The target is the ribosomal processing cysteine protease Prp from Ligilactobacillus.

Target sequence: MLAGYELSGHADPNAVEGQDIICAATSVLAINTLNSLEQLLKLMVITEGEEENDGYLYVTLEIKDLQRPEVQLLLASFELGIKEIAKNYPDYLKIVK

Starting antibody Fv: VH: EVKLEESGGGLVQPGGSMKLSCVASGFSLKDYLVNWVRQSPEKGLDWVAEINDVPGGIVTHYAESVKGRFTISRDDSKNSVYLQMNNLRPEDTGIYYCTPTKGPEDYWGQGTLVTVSA VL: DVVMTQTPLSLPVSLGDQASISCRSSQSLDDIKGKASLHWFLQKPGQSPKLLIYKASNRASGVPERFSGSGSGTDFTLKISRVEAEDLGVYFCSQSTVYPVTFGGGTKLEIK

In silico complex, binder last:
Amino acid sequence: MLAGYELSGHADPNAVEGQDIICAATSVLAINTLNSLEQLLKLMVITEGEEENDGYLYVTLEIKDLQRPEVQLLLASFELGIKEIAKNYPDYLKIVK
Amino acid sequence: EVKLEESGGGLVQPGGSMKLSCVASGFSLKDYLVNWVRQSPEKGLDWVAEINDVPGGIVTHYAESVKGRFTISRDDSKNSVYLQMNNLRPEDTGIYYCTPTKGPEDYWGQGTLVTVSA
Amino acid sequence: DVVMTQTPLSLPVSLGDQASISCRSSQSLDDIKGKASLHWFLQKPGQSPKLLIYKASNRASGVPERFSGSGSGTDFTLKISRVEAEDLGVYFCSQSTVYPVTFGGGTKLEIK
């Protein structure tokens, strides 16, 4: 059962070619998942940080909501997308458990 | 103007039935998870039920004390949520509030009084 | 069910005083990252409850900065730095960590 996700890292002004695109793709997946939990499921989402300002975003839900099949589907969809990016661009994105 | 109004309360004998309504104006209830919460001097605030319209269907949850007796439902064409209450007991007495939520957004109506007494 | 215990039951204050209200839960309300699903509501006389603080420390929209929440685990506190007349009423804490959602018994803030 997935409990949420956490992203960290900043765009480096001297970034390796393509890093900005991978950071943007990762950010879109994270923000879309957060917005889906809030707007489609109308749930209280527990967040820390702002990816845009700090390069850090932490997202989870109230424990009672983690059992919802629709929550698990959204979190699994996020994981699928992130794993695909990390698989195809291992120098730019690292998944840490 | 945002407005939320509960109605349908009144006096009913134990074992009776009653249907509460919650009507919103100025916003769409379909965008909110909607709860019923009741308040009495004896039990204070007491969560009753929730209903949420998510992609894939309607999701409901109930407090154990009302499960099987109460049914929460919605009619988005009337911007309304309902609470059908059957087999009422004296401990169901209280002011019933309709509380739509979406994340930290939180609305409460003025409440409708339900009195269950012989 | 998670039992929410508030103290004091009644809190008489003078206008301008600092007020502090405690809420204790029968089990931890923390999520995996230590953020708690603990909320505070104010019910002014003759009105329905209204959200004041969510997730232990976040002020709801339109709530003045004199209100602050803190705490984690099982112990939570609501503070009002300078009590004003509009702050009078009954304060409730609530947990939404697990079903059923449960509320504290309330703390009445009133003038000495």

Every structure and outcome here reflects a computed prediction of the interface, and none was measured in a laboratory.

## Step 1: H:V54A

H:V54, in CDR-H2, rested against target L41 (H: and L: mark the antibody's heavy and light chains, each numbered sequentially, and target residues have no prefix). Its replacement by alanine was predicted to destabilize the complex greatly, so the starting design remained the running best. The variant could not be placed reliably on the target, possibly because alanine was too short to cover the hydrophobic leucine.

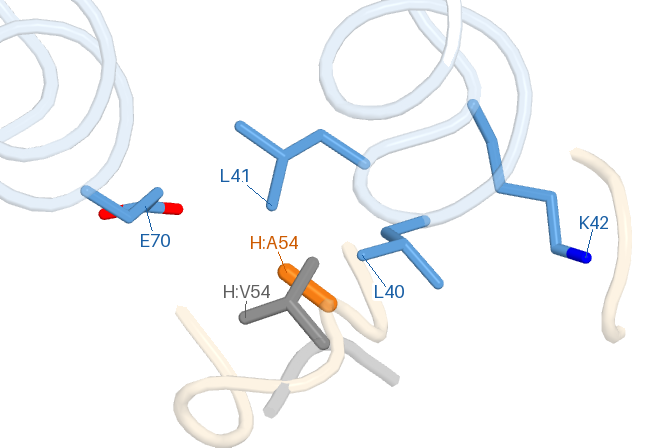
H:V54A, with the old side chain in gray, the new one in orange, and target L40, L41, K42 and E70 in blue. The close-ups each come from a single predicted structure, whose polar contacts are dashed; the description keeps to bonds found in a majority of the models.

## Step 2: L:Y99W

In CDR-L3, L:Y99 lay against K64 and hydrogen-bonded to R68. Predicted affinity was higher with tryptophan, and this design became the running best. L:W99 gave up the hydrogen bond but leaned on both K64 and R68. Elsewhere, H:G103 gained a backbone-to-backbone hydrogen bond with K42, and L:H39 reached M44. The benefit may have owed more to this wider settling of the interface than to the larger ring itself.

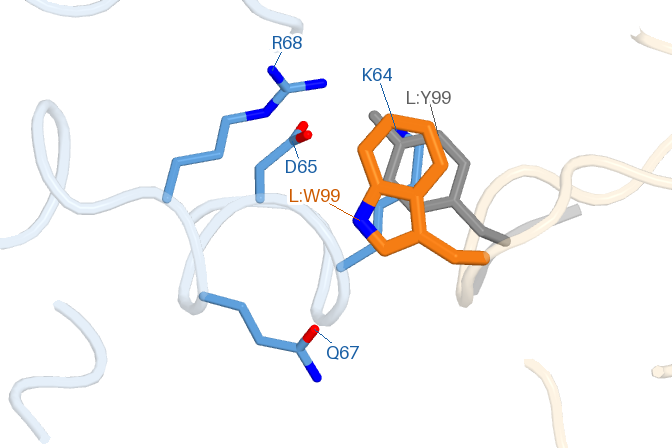
L:Y99W beside target K64, D65, Q67 and R68.

## Step 3: L:K33I/L:S37L

Both replacements fell in CDR-L1, where L:K33 hydrogen-bonded to Y56 and touched Y58, and L:S37 sat against E62. Predicted affinity was far lower, and the pair was dropped. L:I33 contacted I46 and Y58 but lost the bond to Y56, while L:L37 met I46 and E62. Losing a polar contact or crowding a carboxylate with leucine could have been responsible, but the effects were not separated.

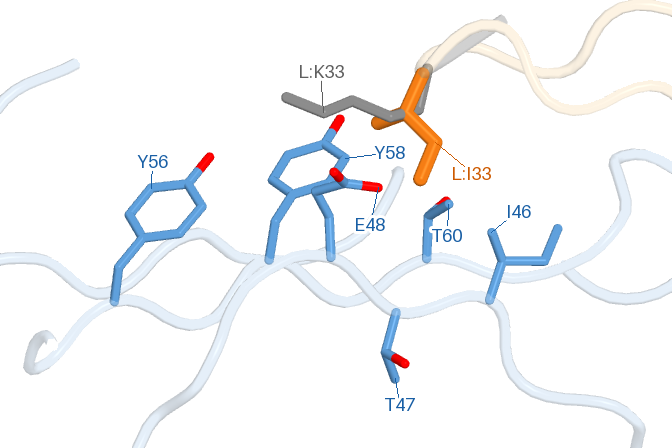
L:K33I among target residues including I46, E48, Y56 and Y58.

## Step 4: L:K33R/L:T97Q

Arginine replaced L:K33 beside Y56 and Y58, and glutamine replaced CDR-L3 residue L:T97, which touched I63 and shared a backbone hydrogen bond with K64. Predicted affinity was about the same, and the running best stood. L:R33 kept the lysine's contacts and added a salt bridge to E6. L:Q97 kept the threonine's and added hydrogen bonding to the I63 backbone. The contacts did not explain why these additions brought no gain.

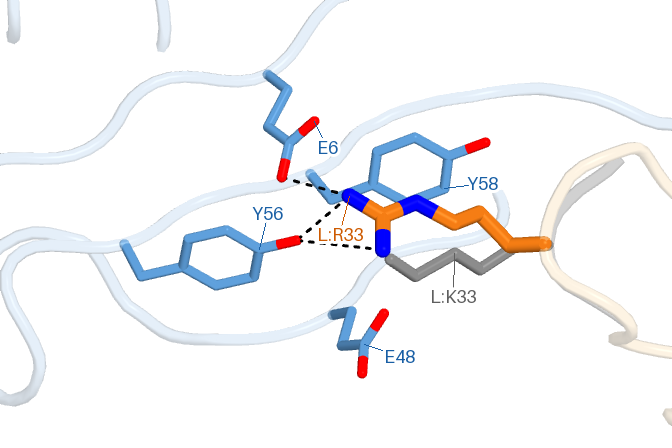
L:K33R with target E6, E48, Y56 and Y58.

## Step 5: L:K33R/L:K55V

The same replacement beside Y56 and Y58 was paired with valine at L:K55, a CDR-L2 residue touching M44. Together they were predicted to stabilize the complex, and both joined L:Y99W in the running best.

L:R33 formed salt bridges with E6 and E48 while still engaging both tyrosines, and L:V55 covered M44 and I46. H:P104 gained contact with M44, L:D31 with I63 and L:K35 with E48, while L:H39 left M44. Arginine's broad charged group plausibly suited the glutamates, and valine the hydrophobic patch, though this step alone could not divide the credit.

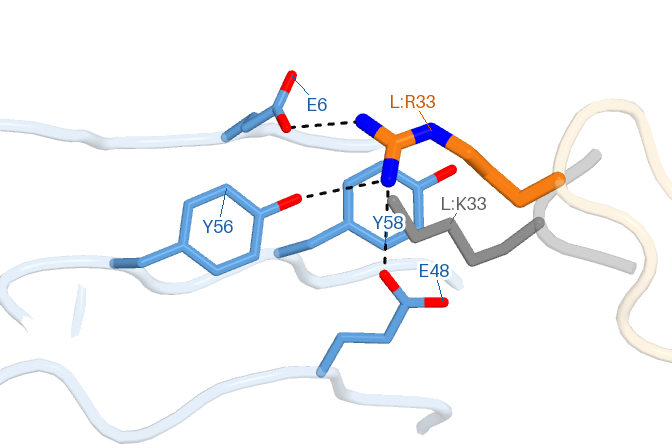
L:K33R near target glutamates E6 and E48 and tyrosines Y56 and Y58.

## Step 6: H:G103S/L:W99H

H:G103, in CDR-H3, bonded backbone to backbone with K42, and L:W99 lay against K64 and R68. With serine and histidine in their places, predicted affinity was much lower, and neither was kept. H:S103 touched M44 instead of bonding to K42, and its neighbors H:K102 and H:P104 lost K42 and M44, respectively. L:H99 retained only K64. A disturbed CDR-H3 seemed a likely cause, although the histidine may have contributed.

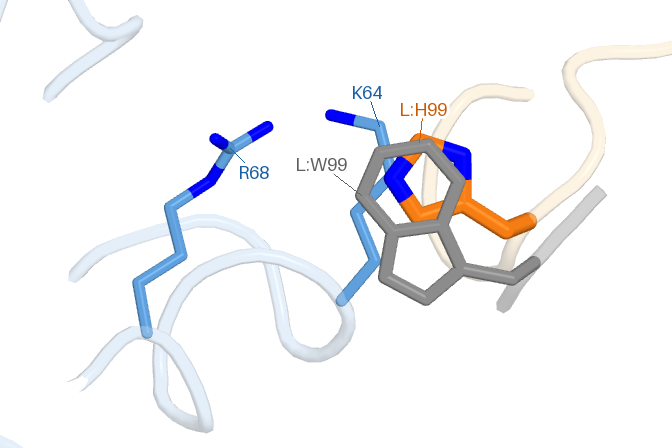
L:W99H next to target K64 and R68.

## Step 7: L:V55K

This step restored lysine in place of L:V55, which contacted M44 and I46. The reversal was predicted to destabilize the complex, so valine stayed. Lysine reached the same residues, but H:P104 lost M44. Because L:R33 remained, the comparison isolated a contribution from valine, probably because a compact, uncharged side chain better suited this nonpolar surface.

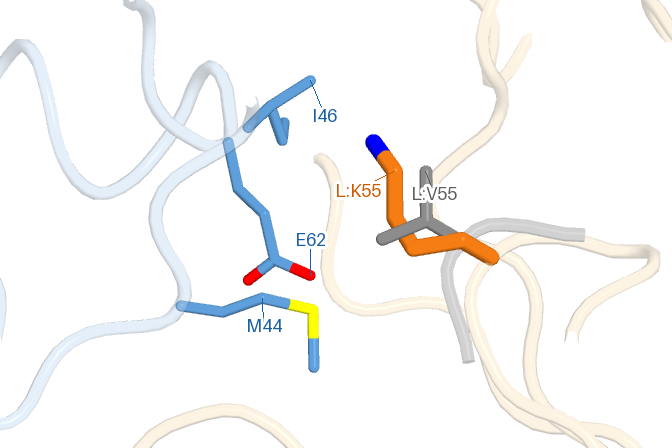
L:V55K with target M44, I46 and E62.

## Step 8: H:G103Q

H:G103, the backbone partner of K42, was now replaced on its own. Glutamine gave lower predicted affinity and was not carried forward. Like serine, it touched M44 while the bond to K42 disappeared, along with the contacts made by H:K102 and H:P104. The repeated pattern suggested that the loop needed glycine's small size or backbone freedom to lie against the target.

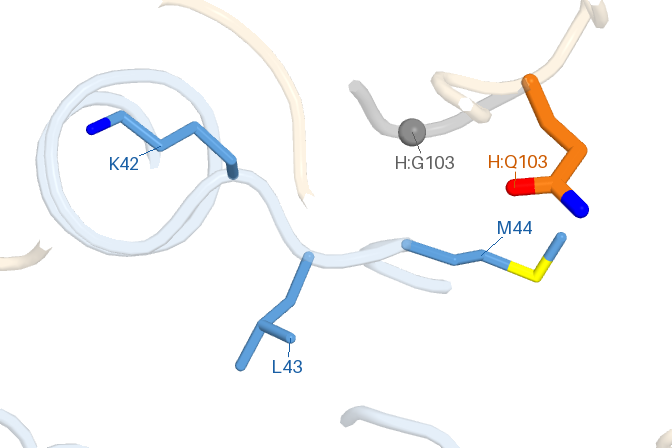
H:G103Q alongside target K42, L43 and M44.

## Step 9: L:S96N

L:S96, in CDR-L3, hydrogen-bonded to E62. Asparagine left predicted affinity essentially unchanged, and the running best kept serine. L:N96 preserved the bond and pressed against E62 and K64, while L:W99 gained a hydrogen bond to the K64 backbone. Either small polar side chain apparently satisfied the glutamate, with little to gain from further contact.

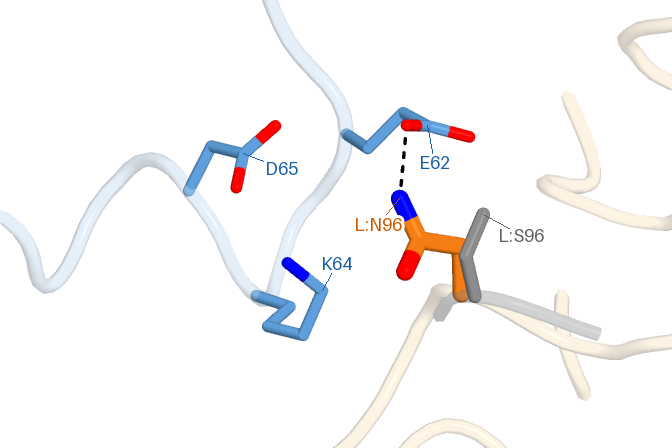
L:S96N near target E62, K64 and D65.

## Step 10: L:Y54P

Proline replaced L:Y54, a framework residue resting on M44. The complex was predicted to be about as stable as before, and the running best did not change. L:P54 only grazed M44, which suggested that the tyrosine ring contributed little, perhaps because L:V55 and H:P104 also covered the methionine.

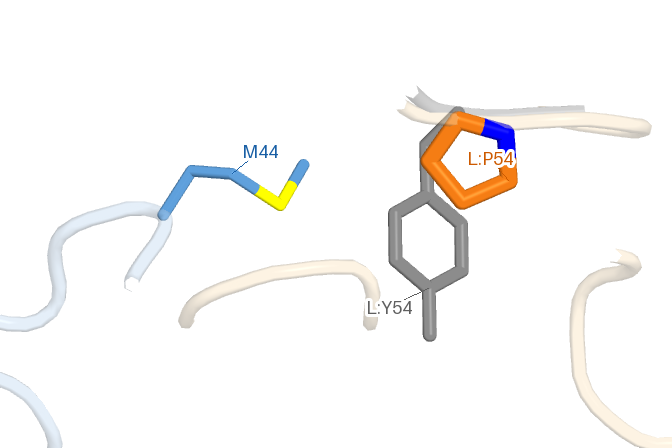
L:Y54P beside target M44.

## Step 11: L:S37H

In the running best, L:S37 both touched E62 and hydrogen-bonded to it. Histidine here was predicted to destabilize the complex and was set aside. Its ring contacted I46 and E62, but the hydrogen bond was gone. Taken with the leucine in step 3, this pointed to a tight site where a small hydroxyl suited the carboxylate better than a bulky group did.

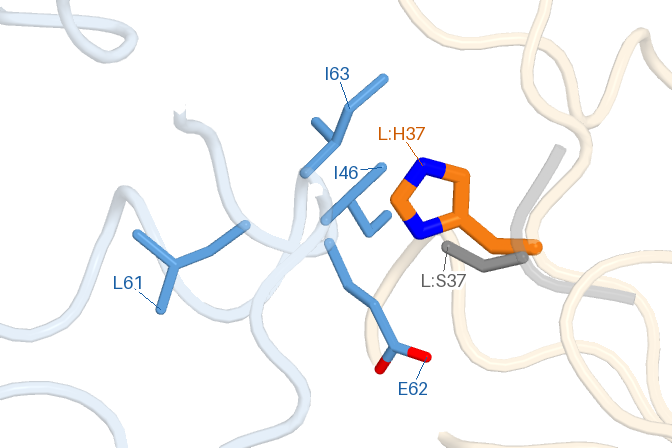
L:S37H among target I46, L61, E62 and I63.

## Step 12: L:T97V

L:T97, which touched I63 and bonded to the K64 backbone, was exchanged for the similarly shaped valine. Predicted affinity held about level, and threonine was retained. L:V97 reproduced both interactions. The hydroxyl therefore appeared dispensable, as would be expected when the hydrogen bond ran between main chains.

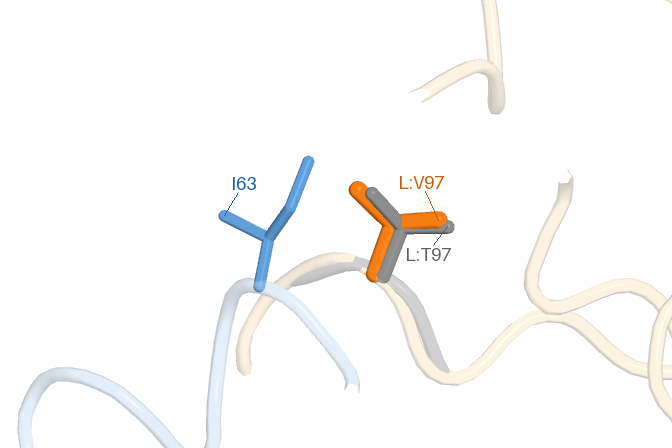
L:T97V next to target I63.

## Step 13: H:E50Y/H:N52S

In CDR-H2, H:E50 formed a salt bridge with R68, and H:N52 hydrogen-bonded to the L41 backbone. The double replacement was predicted to destabilize the complex severely and was discarded. No dependable binding arrangement emerged, so new contacts could not be assigned. Tyrosine removed the charge facing R68, and serine may have been too short to reach L41. Either change, or both, could have caused the loss.

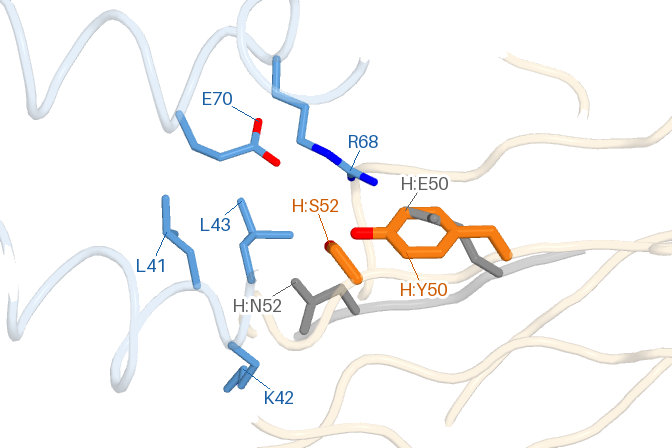
H:E50Y/H:N52S laid onto the earlier design's pose, with target L41, K42, L43, R68 and E70.

## Step 14: L:W99D

Aspartate replaced L:W99, whose ring lay against K64 and R68. There was no appreciable change in predicted affinity, and tryptophan stayed in the running best. L:D99 touched only K64. A negative charge near these basic residues may have offset the lost surface, although no salt bridge appeared. A large aromatic side chain was evidently not the only option here.

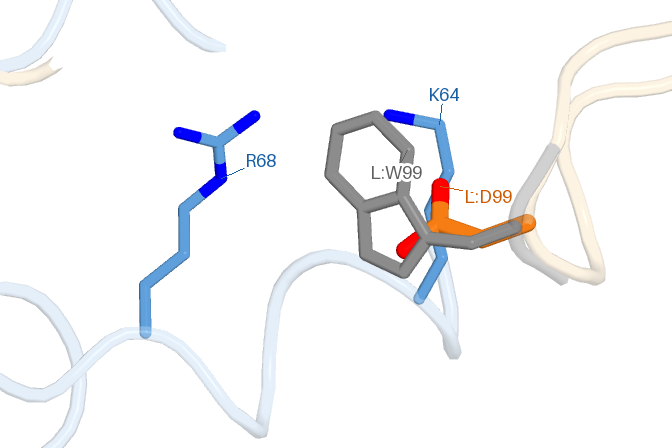
L:W99D with target K64 and R68.

## Step 15: L:Y54R

L:Y54, the framework contact with M44, was this time replaced by arginine. Predicted affinity was lower, leaving the running best as it was. L:R54 still touched M44, and L:H39 gained contact with it, but H:P104 lost its own. Since proline had been tolerated, the cost probably came from introducing a long, charged side chain beside the methionine, much as in step 7.

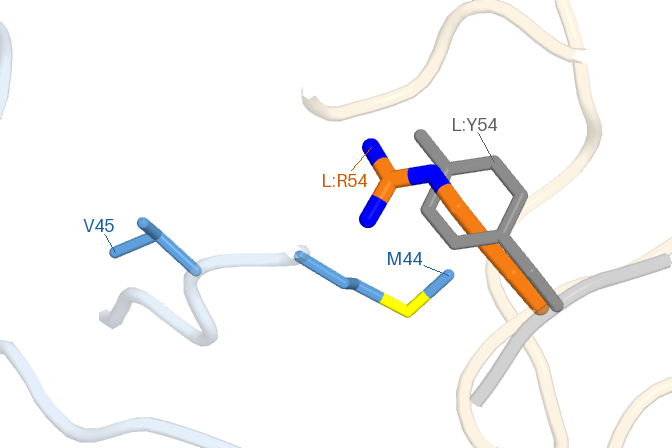
L:Y54R near target M44 and V45.

## The final design

The best design overall was that of step 5, carrying L:K33R/L:K55V/L:Y99W. Its predicted affinity was far higher than that of the starting antibody, and its interface was modelled with confidence.

Final sequence: VH: EVKLEESGGGLVQPGGSMKLSCVASGFSLKDYLVNWVRQSPEKGLDWVAEINDVPGGIVTHYAESVKGRFTISRDDSKNSVYLQMNNLRPEDTGIYYCTPTKGPEDYWGQGTLVTVSA VL: DVVMTQTPLSLPVSLGDQASISCRSSQSLDDIRGKASLHWFLQKPGQSPKLLIYVASNRASGVPERFSGSGSGTDFTLKISRVEAEDLGVYFCSQSTVWPVTFGGGTKLEIK

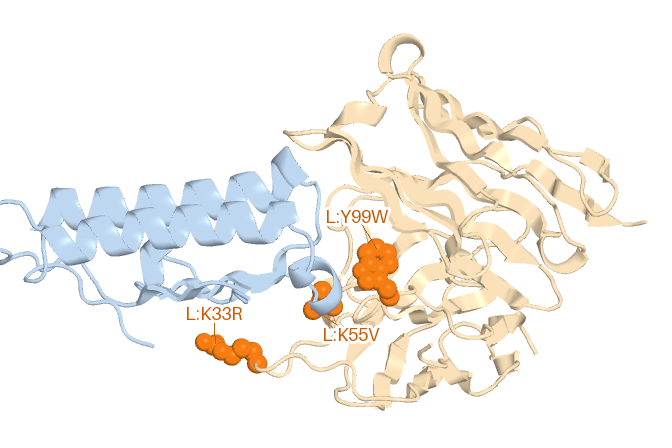
The whole final complex, with the target in pale blue, the antibody in pale orange and the side chains that differ from the start as orange spheres.

## What the predictions favored

Along target L40 to K42, the predictions favored the original heavy-chain residues: hydrophobic H:V54 against L41, and glycine at H:103 for the backbone bond to K42. Acidic H:E50 facing R68 and polar H:N52 at the L41 backbone were also best preserved, though they were tested only together.

On the light chain, the predictions favored a compact hydrophobic residue at L:55 over M44 and I46, and small hydrogen-bond donors at L:37 and L:96 around E62. Arginine at L:33 matched E6, E48, Y56 and Y58, but its own benefit was never isolated. Beside K64 and R68, tryptophan at L:99 did better than tyrosine, and aspartate later did about as well as tryptophan. L:97 bonded through its backbone and tolerated other side chains.

The changes to avoid were shortening H:V54, adding a side chain at H:103, putting bulk at L:37, and placing positive charge beside M44 at L:54 or L:55. Extra contacts alone did not reliably raise predicted affinity, and every replacement that cost CDR-H3 its hold on K42 or M44 came with lower predicted affinity.